The target was D,D-heptose 1,7-bisphosphate phosphatase from Pseudomonadota.

Target sequence: MKKAVFLDRDGVINKAIIKDGKPLSPNSLNELEILPGVRQSITKLKKLNFVCLVVTNQPNVSRKIVDKNSVIQINNFLKNEIPFDDVFVCYHDDKDNCDCRKPKPGLLLEAGKKWDVDFKKSFMIGDRWRDIEAGKKLGCKTIFLDYKYNETKPKKPSFVSDTLFNAVHIIEKHIYEK

Starting minibinder: MKLEKLAEFELKDVSGYEHVKLRVARMEDGVFMVVVSDLNEDGEPWSAKVFLIKDEEDNEKMMNYVRRLKQ

Backbone model:
């Protein structure tokens, strides 16, 4: 079985669009900004023998704000720029009552099955409570990137960081001391 | 998505280090995509911002961003 880092996309890989203190997904490539140090962070994680798996809620598709092809275009661009291993998307909103939308664990379970992941040796990194709760349900260590959004904070993440780059140093220290 | 690479430009600051790289490509629908990257000390992209250029207003937005990176 493999150890993984599950990563949210918006606010972790690319910059979130902030409206009224709340994070939104970019709707198109024209709104896309890759956050500082992300490429180097993913490269470092792979050198530490993690598979790096992006897991993202994109409810604006269900809300009919963006079409699915726009999400695919963004994800393909990011995959060409940043050496993460795979991307998994939930296109649903809460009212769709799916199994994949974080904090439900279905998206992480799908990714874990494809990549033969040991969740207990794995991390989930996200900037929202939904990310942290989804990871905790599967026994992952969790790292919350606290951008101080105007929304509910997660309960008891394993670690808190201000960037993906610094979160990778936390992971490195954690595995080095074993 | 299919991109046709057209050009790359690297801009140096007053110290002679390469700080900003622009990668220009054509998208399938004829729109030009420019990826503006701030480079690290090893010359690798540290951050990146995507601009889709269809007119002079788009170009000016991109150039304003480039000027801010060079500050």

Nothing here was measured; every structure and binding effect is a computational prediction.

## Round 1

We begin with W to H at position 46 and A to F at position 48, which seemed to leave predicted affinity far lower. The binder's W46 had rested against the target's P36, G37, Q40 and F165. Histidine hydrogen-bonded to G37 but packed only against P36. The new F48 reached the target's R39, while the binder's K49 lost its salt bridge to target E33. Losing the broad indole ring plausibly hurt, although neither mutation was tested alone.

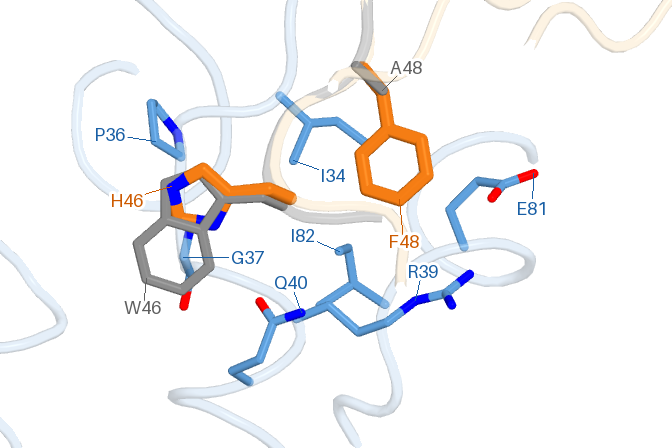
W to H at position 46 and A to F at position 48 near target I34, P36, G37 and R39, with old side chains gray, new ones orange and target residues blue. Dashes in these pictures mark polar contacts in a single prediction; only those that persist from model to model count as bonds in the text.

## Round 2

For V to L at position 35 with L to A at position 52, the prediction was a steep decline from the current lead, still the starting design. L35 kept the contact with target F77 and added E81. A52 retained a backbone hydrogen bond to target N30 but gave up leucine's packing against L29 and N30. Contacts elsewhere shifted too, so the missing side chain was only one likely cause.

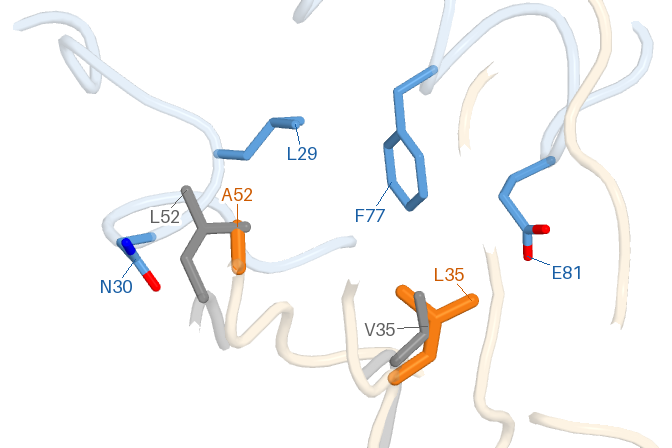
L to A at position 52 and V to L at position 35, with target L29, N30, F77 and E81.

## Round 3

Next came W to L at position 46 and K to L at position 49: by the prediction, probably a much worse binder. L46 kept only the backbone bond to target G37, and L49 touched target E33 without a charge to pair with it. Once again, a smaller residue at 46 seemed unable to cover the surface that tryptophan had.

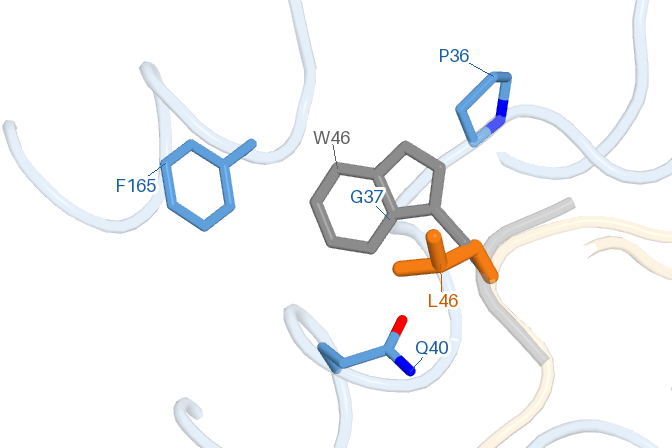
W to L at position 46, with target P36, G37, Q40 and F165.

## Round 4

Introducing M to I at position 1 and F to Y at position 51 brought a decline in predicted binding. The binder's M1 had reached from its loop to target L29 and Q73, whereas the shorter, branched isoleucine only grazed Q73. Either ring at 51 hardly met target N30. Lost reach may have mattered, as may the loss of binder S47's contact with target P36 and of the K49 salt bridge.

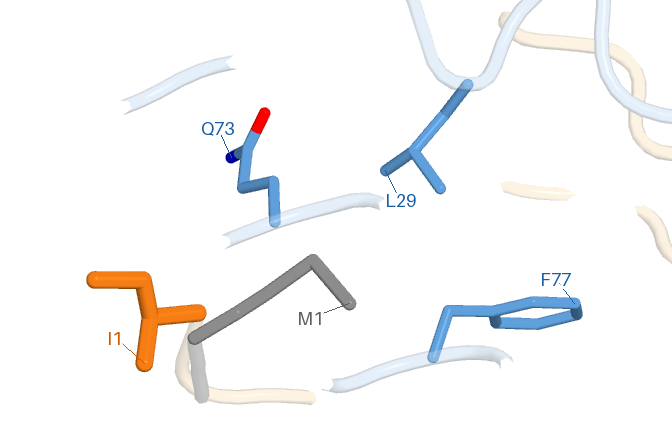
M to I at position 1, with target L29, Q73 and F77.

## Round 5

The computed effect of A to V at position 48 with K to W at position 49 was unfavorable for binding. V48 kept its hold on target I34 and added F77. W49 replaced the salt bridge to target E33 with a hydrogen bond, and binder S47 left target P36. Extra bulk along this strand apparently did not repay what it disturbed.

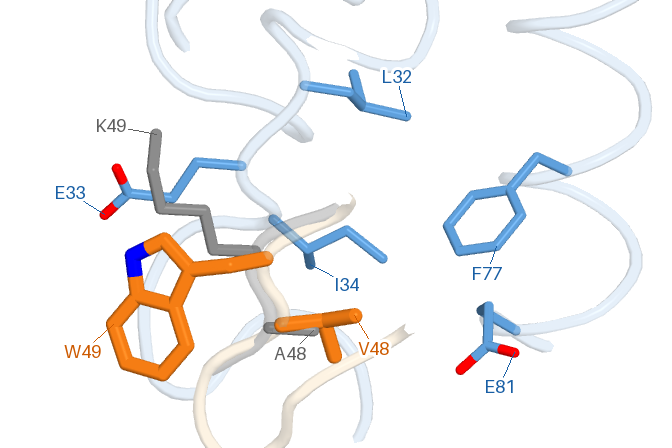
A to V at position 48 and K to W at position 49, with target E33, I34 and F77.

## Round 6

After M to F at position 1 and K to R at position 49, the binder was predicted to bind about as before, and the current lead stayed. F1 covered target L29 and Q73 as methionine had. R49 gave up the salt bridge but lay against target E31 and E33 and hydrogen-bonded to the backbone of N30. That suggested the bridge was replaceable, at least in this pairing.

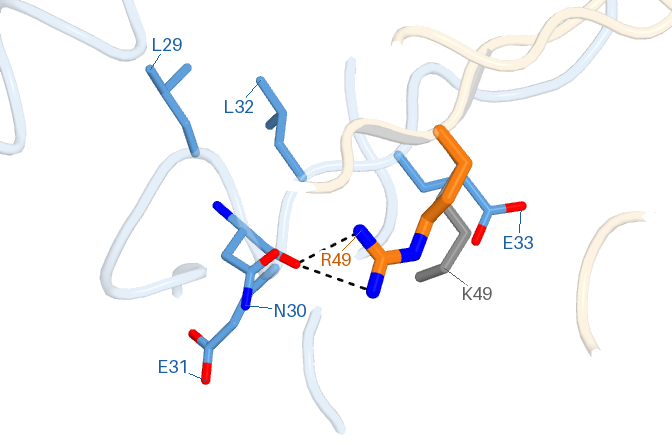
K to R at position 49, with target N30, E31 and E33.

## Round 7

K to R at position 49, now with L to R at position 52, appeared to leave modelled affinity much lower. R49 again met target N30 and E33, while R52 stayed on target N30 but lost L29. Since arginine at 49 had just been tolerated, suspicion fell on position 52, where a charged group was a poor partner for the target's leucine.

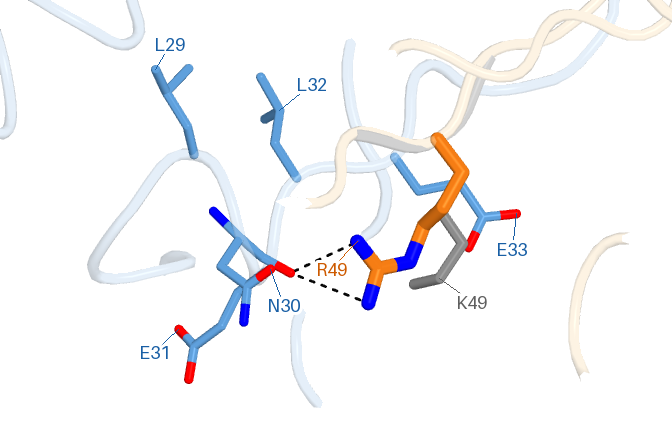
K to R at position 49, beside the target stretch from L29 to E33.

## Round 8

With M to E at position 33 and A to G at position 48, computed affinity fell below that of the current lead. The binder's new glutamate still lay against target F77, placing a charge beside a hydrophobic ring. G48 kept the backbone bond to target I34 but had no methyl group to pack there. Either could have hurt, and new contacts from binder P45 and S47 to target R39 did not make up the difference.

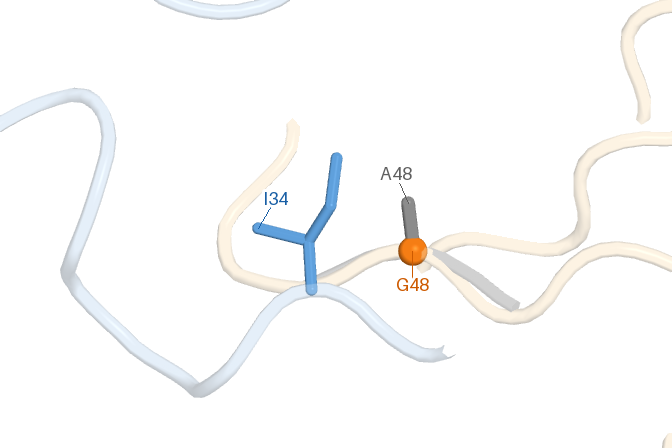
A to G at position 48, with target I34.

## Round 9

M to I at position 1 with V to F at position 50 gave what was expected to be a far worse binder. The binder's V50 had nestled among target L29, L32 and F77, with a backbone bond to L32. The mutant could not be placed reliably on the target, so there were no new contacts to interpret. Crowding by the larger ring was a reasonable guess.

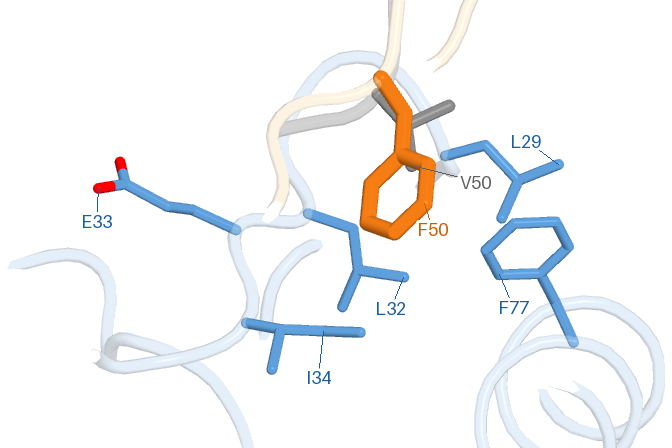
V to F at position 50, with target L29, L32 and F77.

## Round 10

Putting in F to M at position 51 and L to M at position 52 produced a drop in modelled binding. Position 51 still only brushed target N30. M52 kept its N30 contacts but lost target L29, hinting that this position needed the right shape as well as a hydrophobic side chain.

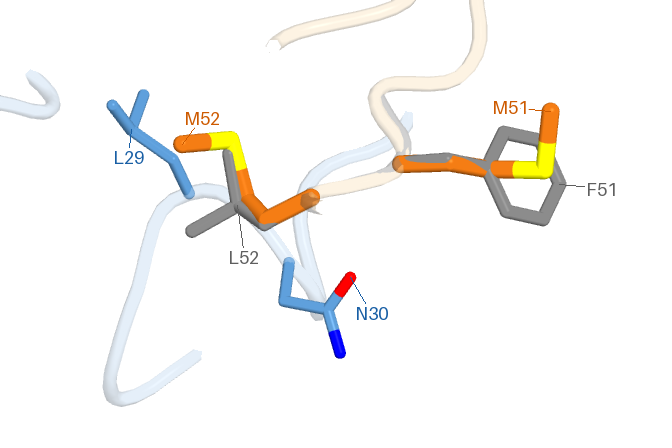
L to M at position 52 and F to M at position 51, with target L29 and N30.

## Round 11

K to Y at position 49 and V to W at position 50 were strongly unfavorable for predicted binding. The old residues had paired with target E33 and fitted against L29, L32 and F77; with the new ones, no trustworthy complex emerged. This echoed the earlier large ring at 50, though neither was tried alone.

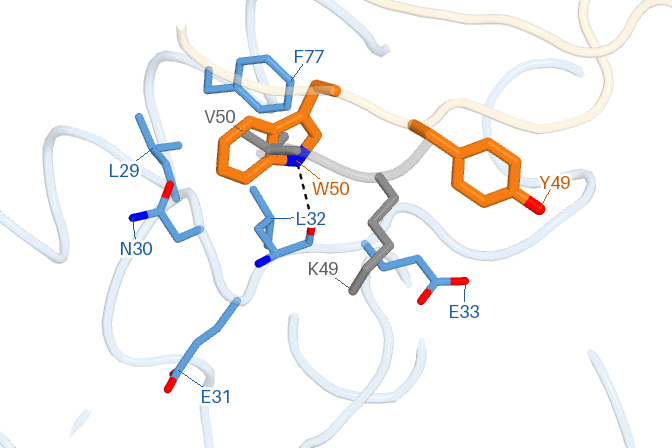
V to W at position 50 and K to Y at position 49, with target L29, L32, E33 and F77.

## Round 12

After E to M at position 44 and K to P at position 49, the binder was expected to hold far more loosely. Its E44 had only skimmed target Q40, but K49 sat between residues whose backbones bonded to target I34 and L32. Proline lacks an amide hydrogen and tends to distort strands, so it may have broken that pairing. The modelled arrangement was too uncertain to tell.

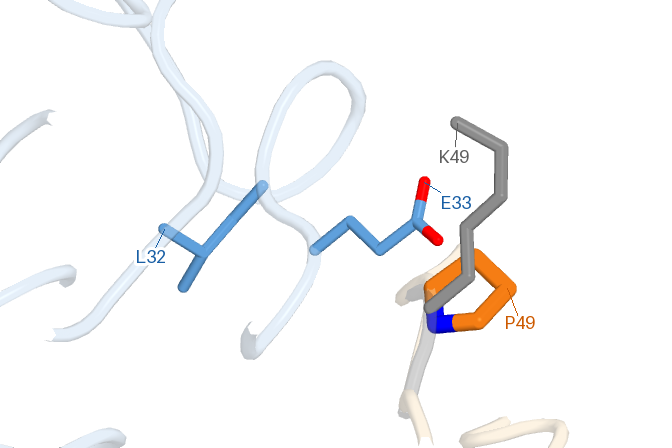
K to P at position 49, with target L32 and E33.

## Round 13

Two loop mutations, N to D at position 40 and D to T at position 55, seemed to leave predicted affinity higher. The binder's N40 had scarcely reached the target's Q40, whereas aspartate, a good acceptor, hydrogen-bonded to it. Binder E44 also gained a salt bridge to target R39. Position 55 made no lasting contact either way, which pointed toward D40 without proving it. Both mutations were carried forward in the current lead.

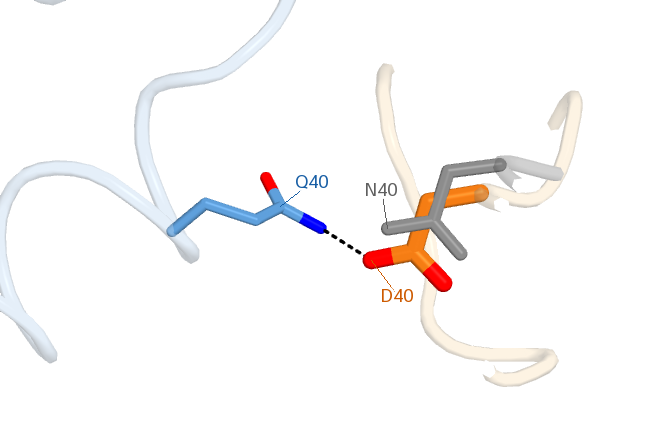
N to D at binder position 40, with target Q40.

## Round 14

For R to Y at position 23 with P to E at position 45, the prediction was a decline from that new lead. Tyrosine lost the salt bridge that binder R23 had made with target E81. E45 kept the backbone bond to target Q40 but put a negative charge near the same E81. Both mutations plausibly worsened the electrostatics there, despite some added packing elsewhere.

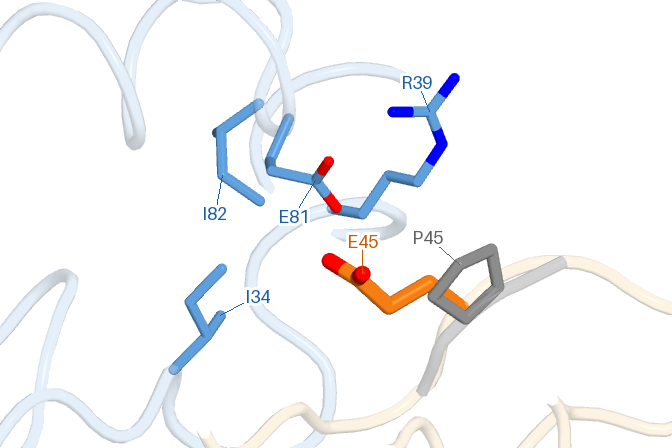
P to E at position 45, with target I34, R39, E81 and I82.

## Round 15

F to Y at position 51 with L to A at position 52 probably made a much poorer binder, according to the prediction. Y51 remained at the fringe of target N30. In this lead, L52 packed only against N30, and alanine lost even that while keeping the backbone bond. Binder M1 also left target L29, and a new hydrogen bond from binder D58 to target N30 apparently could not compensate.

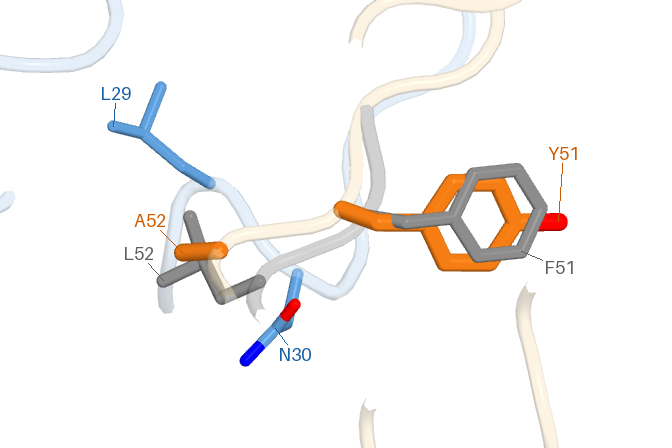
L to A at position 52 and F to Y at position 51, with target L29 and N30.

## Round 16

Introducing P to Q at position 45 and L to F at position 52 brought an improvement in predicted binding, and both were kept. Q45 preserved the backbone bond to target Q40 and hydrogen-bonded to target E81, offering a neutral donor where glutamate had brought a like charge. F52 packed against both target L29 and N30, although binder V50 lost its packing on target L32. Either mutation, or both, could have supplied the gain.

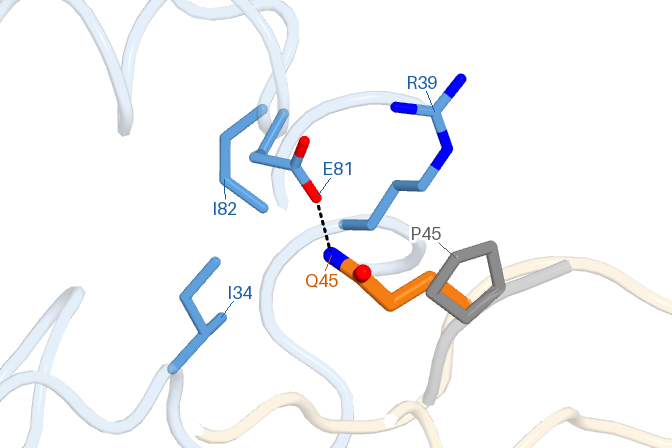
P to Q at position 45, with target I34, R39, E81 and I82.

## What the target asked for

That design was the best overall, predicted to bind far better than the start. It carried N to D at position 40, P to Q at position 45, L to F at position 52 and D to T at position 55.

Final sequence: MKLEKLAEFELKDVSGYEHVKLRVARMEDGVFMVVVSDLDEDGEQWSAKVFFIKTEEDNEKMMNYVRRLKQ

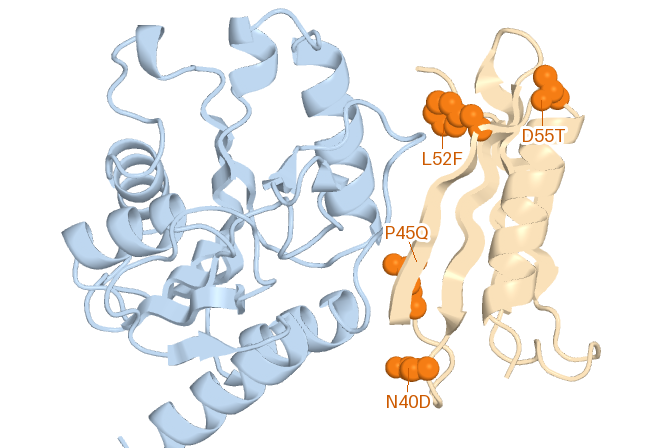
The final complex, with the target pale blue, the binder pale orange and side chains that differ from the start as orange spheres.

So, bearing in mind that mutations always came in pairs, the predictions favored a binder strand from 46 to 52 whose backbone bonded to target G37, I34, L32 and N30. Along it they preferred a broad tryptophan at 46, a small alanine at 48, lysine or perhaps arginine at 49, a compact valine at 50 and a phenylalanine reaching target L29 at 52.

Around that strand, they favored hydrophobic residues at binder positions 33 and 35 against target F77, and methionine or phenylalanine at 1. Polar partners completed the interface: binder R23 and Q45 for target E81, binder D40 for target Q40, and binder E44 for target R39. They disfavored designs that shrank 46 or 52, put large rings at 50 or proline at 49, placed a charge at 33 or 52, or brought an acid near the target's E81.